User: The target is an RsaL-like HTH domain-containing protein from Pseudomonas: MKLLNTSTVREVARQAISLRLDQKQSQTEFWSRFGISQACASRIECTSQVPAPVYILLRLYLSGRLQESDLAQRPQ

The starting nanobody, numbered sequentially along its chain, is: QVQLVESGGGLAQAGGSLRLSCAASGRTSSSYYMAWFRQPPGKEREFVAAGLGLGFFTYYADSVKGRFTISRDNAKNTVYLQMNSLKPEDTAVYYCAAQRVGRSISAGNVDYWGQGTQVTVSS

Backbone model:
Amino acid sequence: MKLLNTSTVREVARQAISLRLDQKQSQTEFWSRFGISQACASRIECTSQVPAPVYILLRLYLSGRLQESDLAQRPQ
Amino acid sequence: QVQLVESGGGLAQAGGSLRLSCAASGRTSSSYYMAWFRQPPGKEREFVAAGLGLGFFTYYADSVKGRFTISRDNAKNTVYLQMNSLKPEDTAVYYCAAQRVGRSISAGNVDYWGQGTQVTVSS
Repeated sequence: MKLLNTSTVREVARQAISLRLDQKQSQTEFWSRFGISQACASRIECTSQVPAPVYILLRLYLSGRLQESDLAQRPQ
Repeated sequence: QVQLVESGGGLAQAGGSLRLSCAASGRTSSSYYMAWFRQPPGKEREFVAAGLGLGFFTYYADSVKGRFTISRDNAKNTVYLQMNSLKPEDTAVYYCAAQRVGRSISAGNVDYWGQGTQVTVSS
């Protein structure tokens, strides 16, 4: 798993945080879409460092390539 | 409330260029796509380009990639579409759009539309 450019990752993290706040969602409500815990979400928001798989999903989501139904977890 | 006003449309020759402007008024946020759609004669409205956020991530329809560039001037609260290497098939009414992120970019998910500006490309 490869880390991306830090300035690019930081910008994506800032966009995600701004979006969460604009939507008036908790860290759990917003970040659980990407399959991460509230503790991981808190670390991302404090540090602006994003694990590579989460970063890829964020880019796709923010670029309008995904919709909410693409992200939801569904037990079988 | 967001109001969007397009300008810069008109007649161009094939191979030419035009720049469209979209002045936004009212409250906008980093969670809105600022986008361009177009409606060719007799066809449905289709996505052209969009930008989002502080870094202004950009996304383009395949048919315009490499020819069109979306950009933003935050001081003027204005979004631009620079259209180069114009083709007759680019003839359409071009619409500025604002869409809150959270759904895929599509005409059915747009929150605010401009009135549209005609672009006509002759051979």

Advisor: Every structure and outcome here is predicted, with no measurements behind it.

User: Mutating the binder's valine 101 to leucine would impair recognition of the target. True?

Advisor: True, recognition is predicted to suffer. Val101, in CDR3, rests against target Leu19, and with leucine no reliable pose emerges. Both are hydrophobic, so shape may matter here. The starting design remains the template, the best so far.

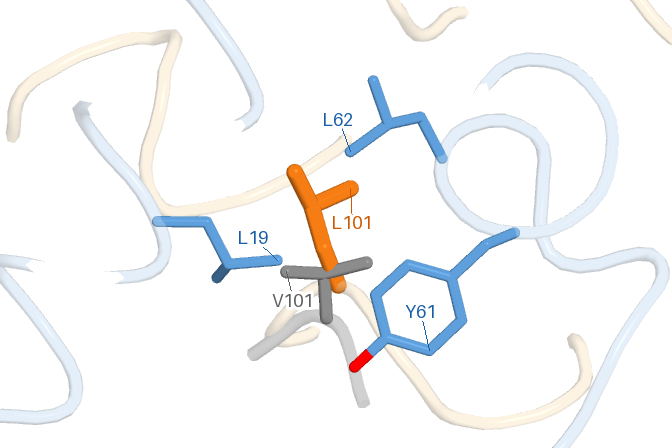
Valine 101 (gray) to leucine (orange), with target Leu19, Tyr61 and Leu62 in blue. Only one of the repeated predictions is pictured each time, with dashes for its possible hydrogen bonds; the text goes by what most predictions agree on, which may be fewer bonds.

User: Would you expect tyrosine 33 to phenylalanine, with valine 101 to asparagine, to loosen the binder's hold?

Advisor: Yes, the modelled hold loosens, and the pose becomes uncertain. Tyr33, in CDR1, hydrogen-bonds to the target backbone at Tyr61, Leu62 and Gly64. Phenylalanine lacks its hydroxyl, while asparagine makes a hydrophobic contact residue polar. Either could be responsible.

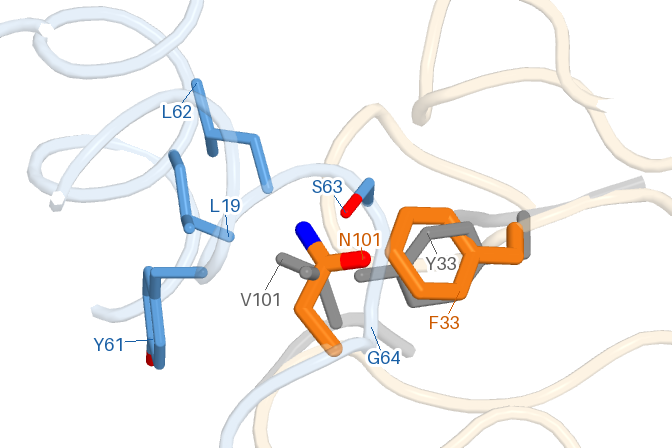
Tyrosine 33 to phenylalanine and valine 101 to asparagine, with target Leu19 and Tyr61 through Gly64.

User: Is the glycine 55 to asparagine candidate a stronger binder than the template, or a weaker one?

Advisor: Neither; predicted binding is equivalent, so the template stays. Gly55, in CDR2, grazes target Gln15. Asparagine also reaches Glu11 and Arg14, but only faintly.

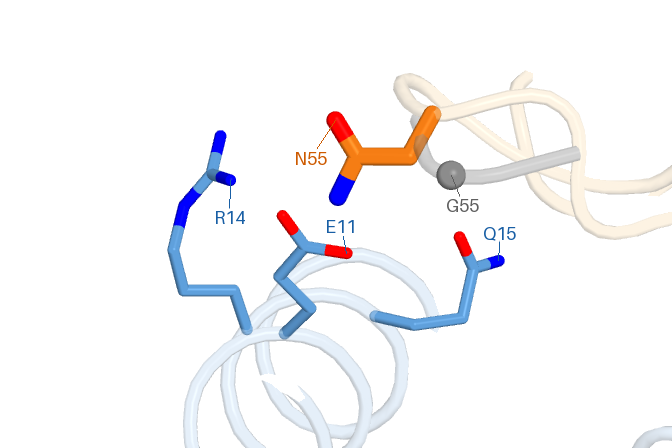
Glycine 55 to asparagine, with target Glu11, Arg14 and Gln15.

User: Suppose serine 104 to threonine were introduced. What would happen to binding?

Advisor: It is predicted to improve, making this the new template. Ser104, in CDR3, only brushes target Gly64, Leu66 and Gln67. Threonine settles against Leu66, plausibly through its added methyl group.

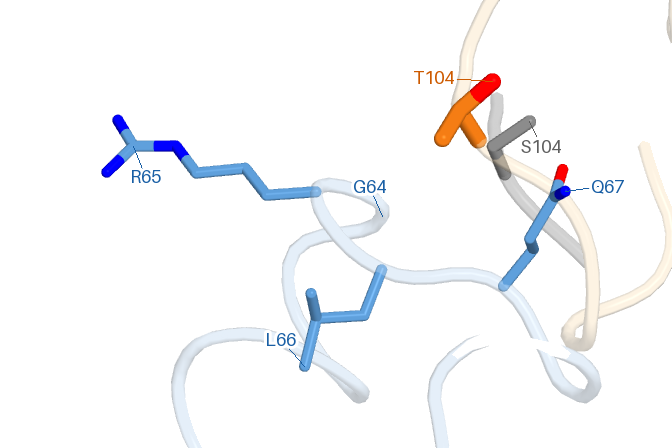
Serine 104 to threonine, with target Gly64 through Gln67.

User: Tell me whether serine 29 to arginine, with serine 31 to tyrosine, leaves binding better or worse.

Advisor: Worse, by prediction, with no dependable pose. Both CDR1 serines hydrogen-bond to target Asp22. Arginine could in principle pair with that acid, but one or both replacements may be too bulky.

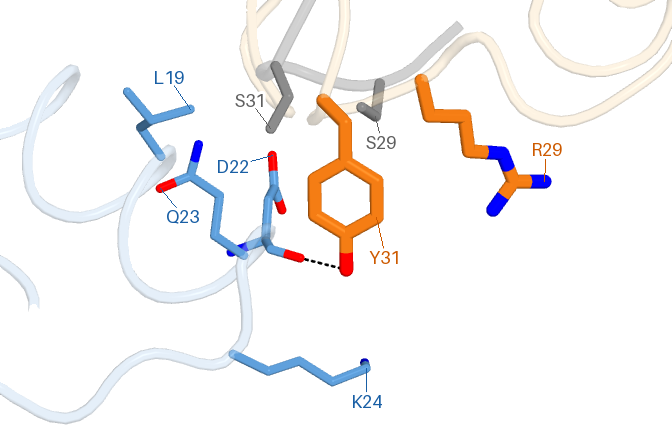
Serine 29 to arginine and serine 31 to tyrosine, with target Asp22 and Gln23.

User: Tyrosine 33 to phenylalanine, with glycine 102 to asparagine, would impair recognition. True?

Advisor: True, predicted recognition falls sharply, and the binder cannot be placed with confidence. Besides removing the Tyr33 hydroxyl, this alters Gly102 in CDR3, whose backbone hydrogen-bonds to the backbone of target Glu68. A side chain might obstruct that close approach, though the two effects cannot be separated.

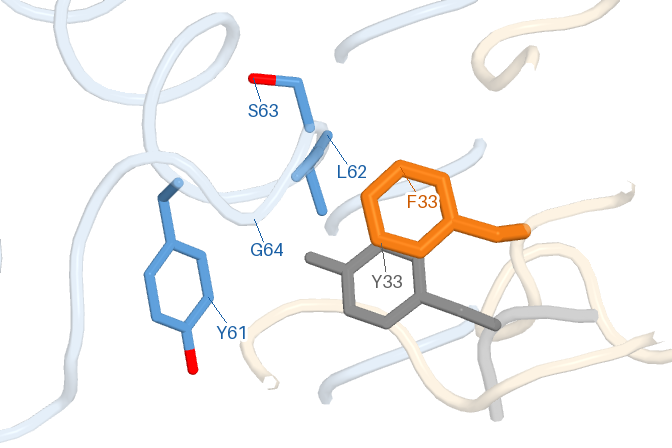
Tyrosine 33 to phenylalanine, with target Tyr61 through Gly64.

User: Would you expect glycine 102 to threonine, with arginine 103 to tyrosine, to loosen the hold?

Advisor: Yes, it loosens greatly in the prediction, leaving the pose unresolved. The binder's Arg103 only skims target Gly64, Leu66 and Gln67. Suspicion therefore falls again on disturbing Gly102's bond to target Glu68, but tyrosine may contribute.

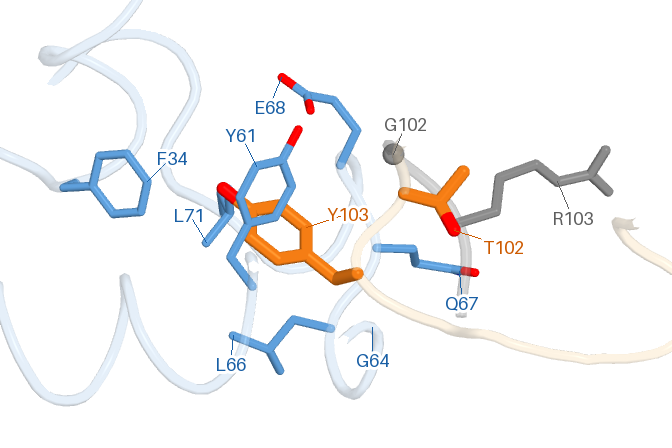
Glycine 102 to threonine and arginine 103 to tyrosine, laid onto the template's pose, with target Tyr61, Gln67 and Glu68.

User: Which describes the candidate with serine 29 to proline and glycine 53 to alanine: stronger or weaker?

Advisor: A weaker binder, as computed. Proline gives up Ser29's hydrogen bond to target Asp22, and alanine loses Gly53's faint touch on target Gln15. Nearby in CDR2, Leu52 loses its backbone bond to Gln15, and Phe57 leaves Gln15 and gains contact with target Arg59. Either disturbance could explain the decline.

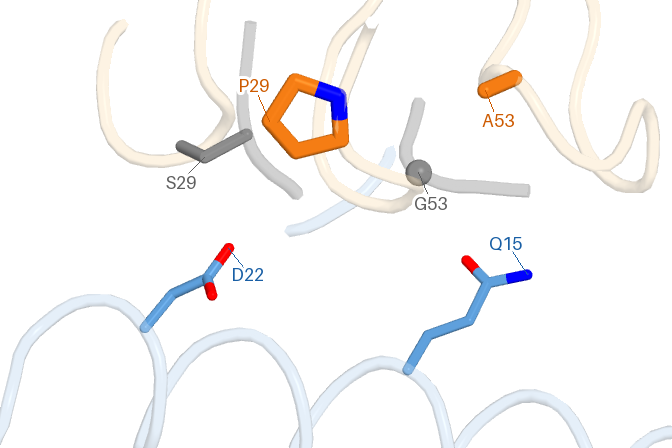
Serine 29 to proline and glycine 53 to alanine, with target Gln15 and Asp22.

User: Suppose we introduce phenylalanine 57 to leucine and valine 101 to isoleucine. What happens?

Advisor: Little change is predicted, so neither is kept. Position 57 trades target Val12 and Gln15 for Leu62. Ile101 keeps valine's current contacts with target Leu19 and Tyr61 and adds Leu62. A loss and a gain may cancel, or both mutations may be neutral.

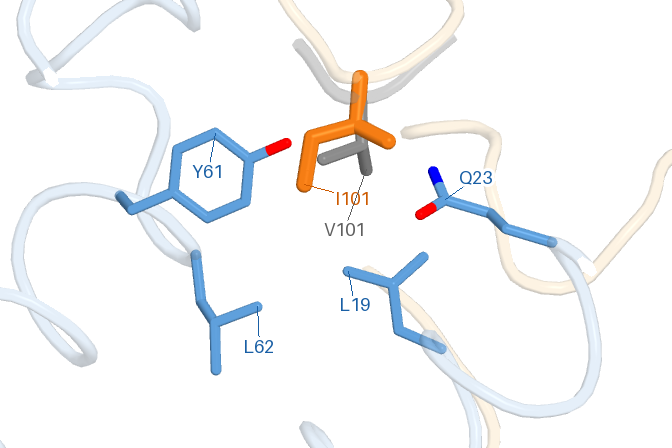
Valine 101 to isoleucine, with target Leu19, Tyr61 and Leu62.

User: Does tyrosine 33 to arginine, with leucine 52 to phenylalanine, leave binding better or worse?

Advisor: Neither; modelled binding is about equal, and the template stands. Arginine, a long hydrogen-bond donor, still bonds to the target backbone at Tyr61 and Leu62, but loses the Gly64 bond and the packing against Leu62. Phe52 still lies against Leu62, without the backbone bond to target Gln15. The binder's Thr104 gains contact with target Gln67, perhaps compensating.

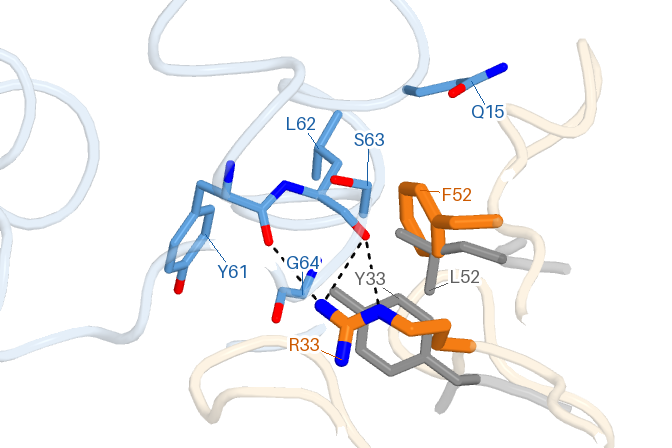
Tyrosine 33 to arginine and leucine 52 to phenylalanine, with target Gln15 and Tyr61 through Gly64.

User: Leucine 54 to valine, with threonine 104 to alanine, would impair recognition. True?

Advisor: True, the prediction is poorer and the pose unreliable. Leu54, in CDR2, has no consistent target contact, whereas Thr104 leans on target Leu66. Alanine may be too short for that, although valine could also alter its own loop.

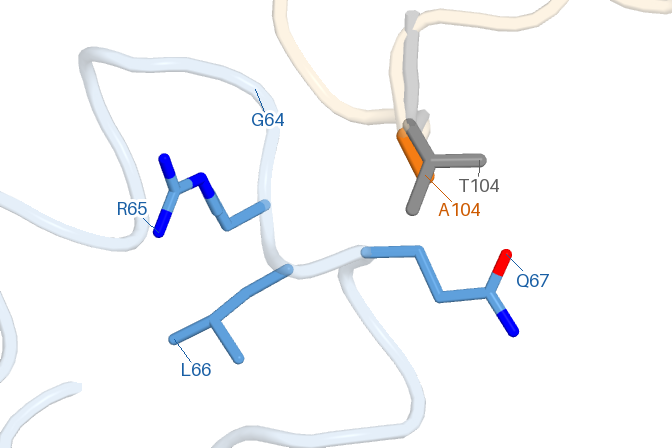
Threonine 104 to alanine, with target Gly64 through Gln67.

User: Would you expect threonine 104 to aspartate to loosen the hold?

Advisor: Yes, the predicted hold is far looser, with no trustworthy pose. A negative charge probably suits hydrophobic target Leu66 much less than threonine's methyl does.

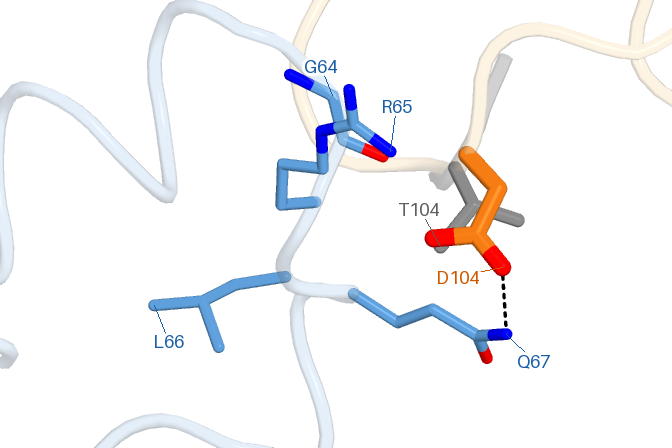
Threonine 104 to aspartate, with target Gly64 through Gln67.

User: Is the candidate with tyrosine 33 to alanine and alanine 107 to proline stronger or weaker?

Advisor: Much weaker, by prediction, and its placement is uncertain. Alanine cannot supply Tyr33's hydrogen bonds or match its packing against target Leu62. Ala107 makes no lasting target contact, but proline could distort CDR3.

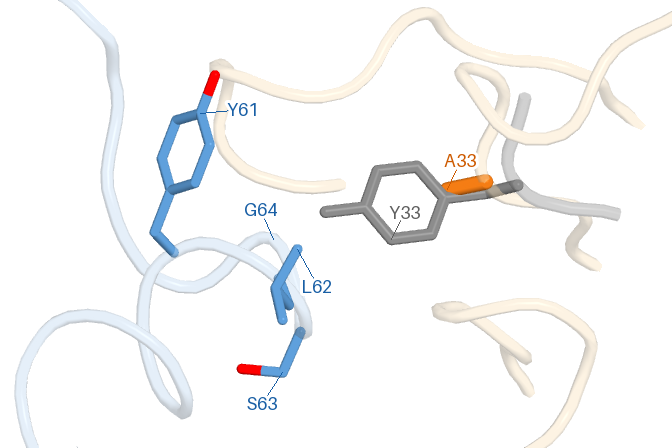
Tyrosine 33 to alanine, with target Tyr61 through Gly64.

User: Suppose arginine 103 to isoleucine were introduced. What then?

Advisor: Binding is expected to weaken, and no clear pose emerges. Arg103's glancing contacts with target Gly64, Leu66 and Gln67 don't explain this. The result does mean that changing position 103 may have contributed to the earlier decline alongside Gly102.

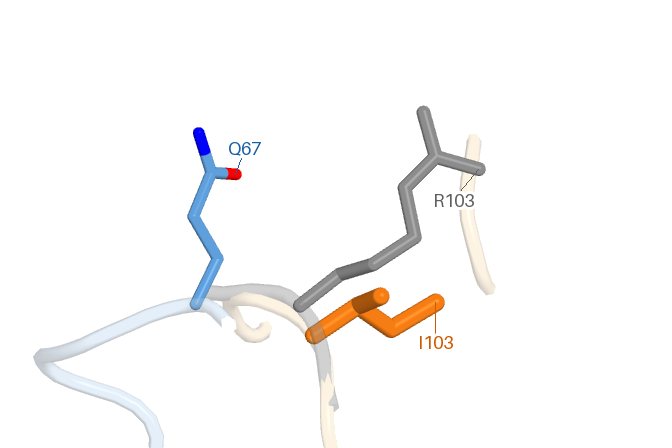
Arginine 103 to isoleucine, with target Gln67.

User: Tell me whether tyrosine 33 to histidine, with phenylalanine 56 to glycine, binds better or worse.

Advisor: Worse in the model, without a settled pose. Histidine can donate a hydrogen bond, but may fall short of the target backbone that tyrosine and arginine reach. Phe56 only grazes target Gln15, yet glycine could make CDR2 floppier.

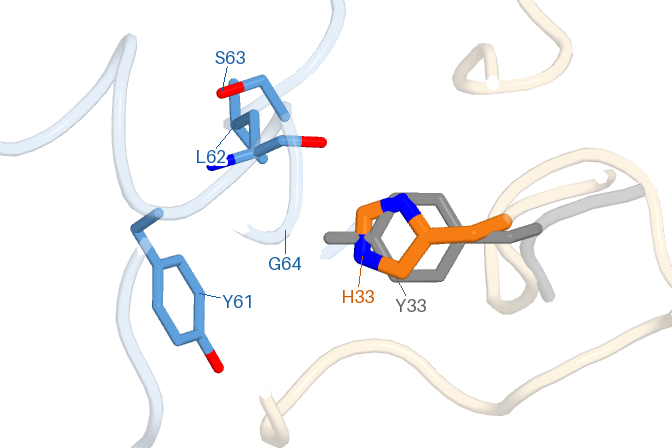
Tyrosine 33 to histidine, with target Tyr61 through Gly64.

User: Glycine 102 to proline would impair recognition. True?

Advisor: True, predicted recognition is severely impaired and the pose is in doubt. Proline restricts the backbone and lacks an amide hydrogen, so it may prevent the pairing with target Glu68. Together with the asparagine and threonine candidates, this suggests the position needs glycine's small size or flexibility.

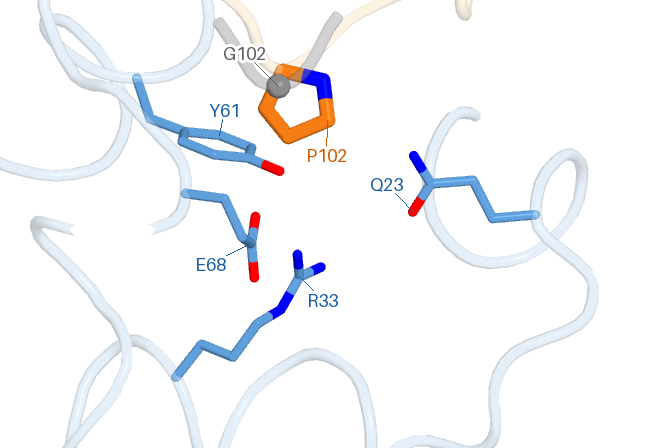
Glycine 102 to proline, with target Tyr61 and Glu68.

User: Would you expect glycine 55 to leucine, with isoleucine 105 to leucine, to loosen the hold?

Advisor: No, the modelled hold tightens, and this becomes the template. Gly55 has no stable contact, whereas leucine lies against target Glu11 and Arg14, perhaps along their aliphatic stems, which asparagine only brushed. In CDR3, Leu105 preserves isoleucine's packing and backbone bond with target Gly64. The new contacts point to position 55, but neither mutation is tested alone.

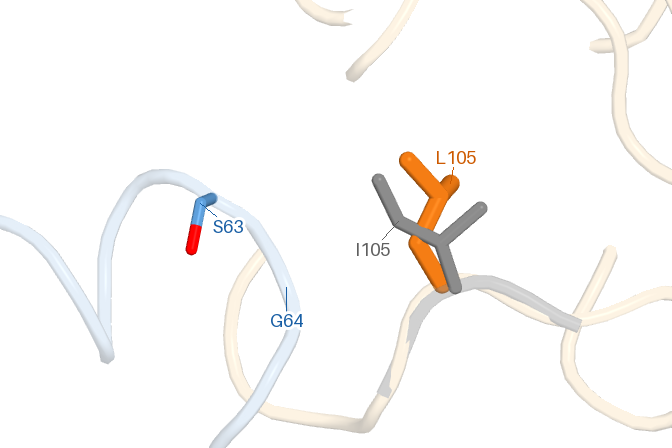
Isoleucine 105 to leucine, with target Ser63 and Gly64.

User: Which describes the candidate with valine 101 to isoleucine and glycine 108 to serine: stronger or weaker?

Advisor: A stronger predicted binder, so both mutations are kept. In this template Val101 contacts only target Tyr61, while isoleucine spans Leu19, Tyr61 and Leu62. Unlike leucine, it adds bulk while retaining valine's branch next to the backbone, which may fit better. Position 108 has no regular target contact before or after, but could influence CDR3's shape, so the credit is uncertain.

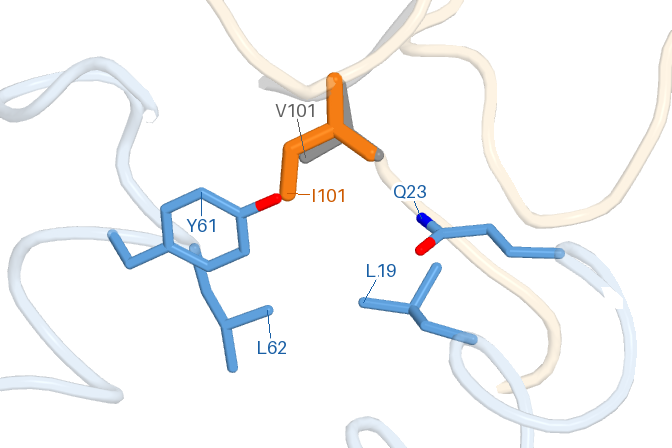
Valine 101 to isoleucine, with target Leu19, Tyr61 and Leu62.

User: Which design is best overall?

Advisor: That last candidate, carrying Leu55, Ile101, Thr104, Leu105 and Ser108. It is predicted to bind far better than the start, with a confidently modelled interface: QVQLVESGGGLAQAGGSLRLSCAASGRTSSSYYMAWFRQPPGKEREFVAAGLGLLFFTYYADSVKGRFTISRDNAKNTVYLQMNSLKPEDTAVYYCAAQRIGRTLSASNVDYWGQGTQVTVSS

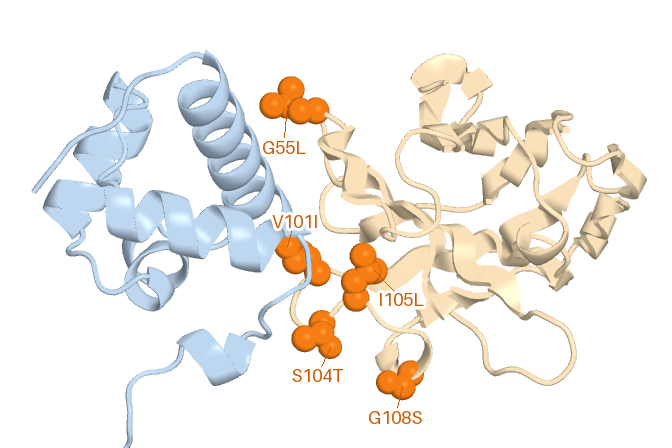
The final complex, with the target pale blue, the binder pale orange and mutated side chains as orange spheres.

User: What does this target want from a binder?

Advisor: The predictions favor hydrogen bonds to its backbone, surrounded by snug hydrophobic contacts. The binder's Tyr33 bonds to the target backbone at Tyr61, Leu62 and Gly64, and a long donor seems to suit that position. The binder's Tyr59 also bonds to the backbone of Leu62, while Gly102 and Leu105 pair with the backbones of target Glu68 and Gly64.

For packing, they favor isoleucine at 101 against target Leu19, Tyr61 and Leu62, and threonine at 104 against target Leu66. In CDR2, hydrophobic Leu55 and Phe57 cover the target helix around Glu11 and Gln15, with the backbones of Leu52 and Leu54 bonding to Gln15. Small hydroxyl side chains at 29 and 31 engage target Asp22.

The predictions most clearly disfavor proline at 102, aspartate at 104, leucine at 101 and isoleucine at 103. Paired mutations also caution against other replacements of Gly102, giving up the serines that meet target Asp22, and placing a short or non-donating side chain at 33.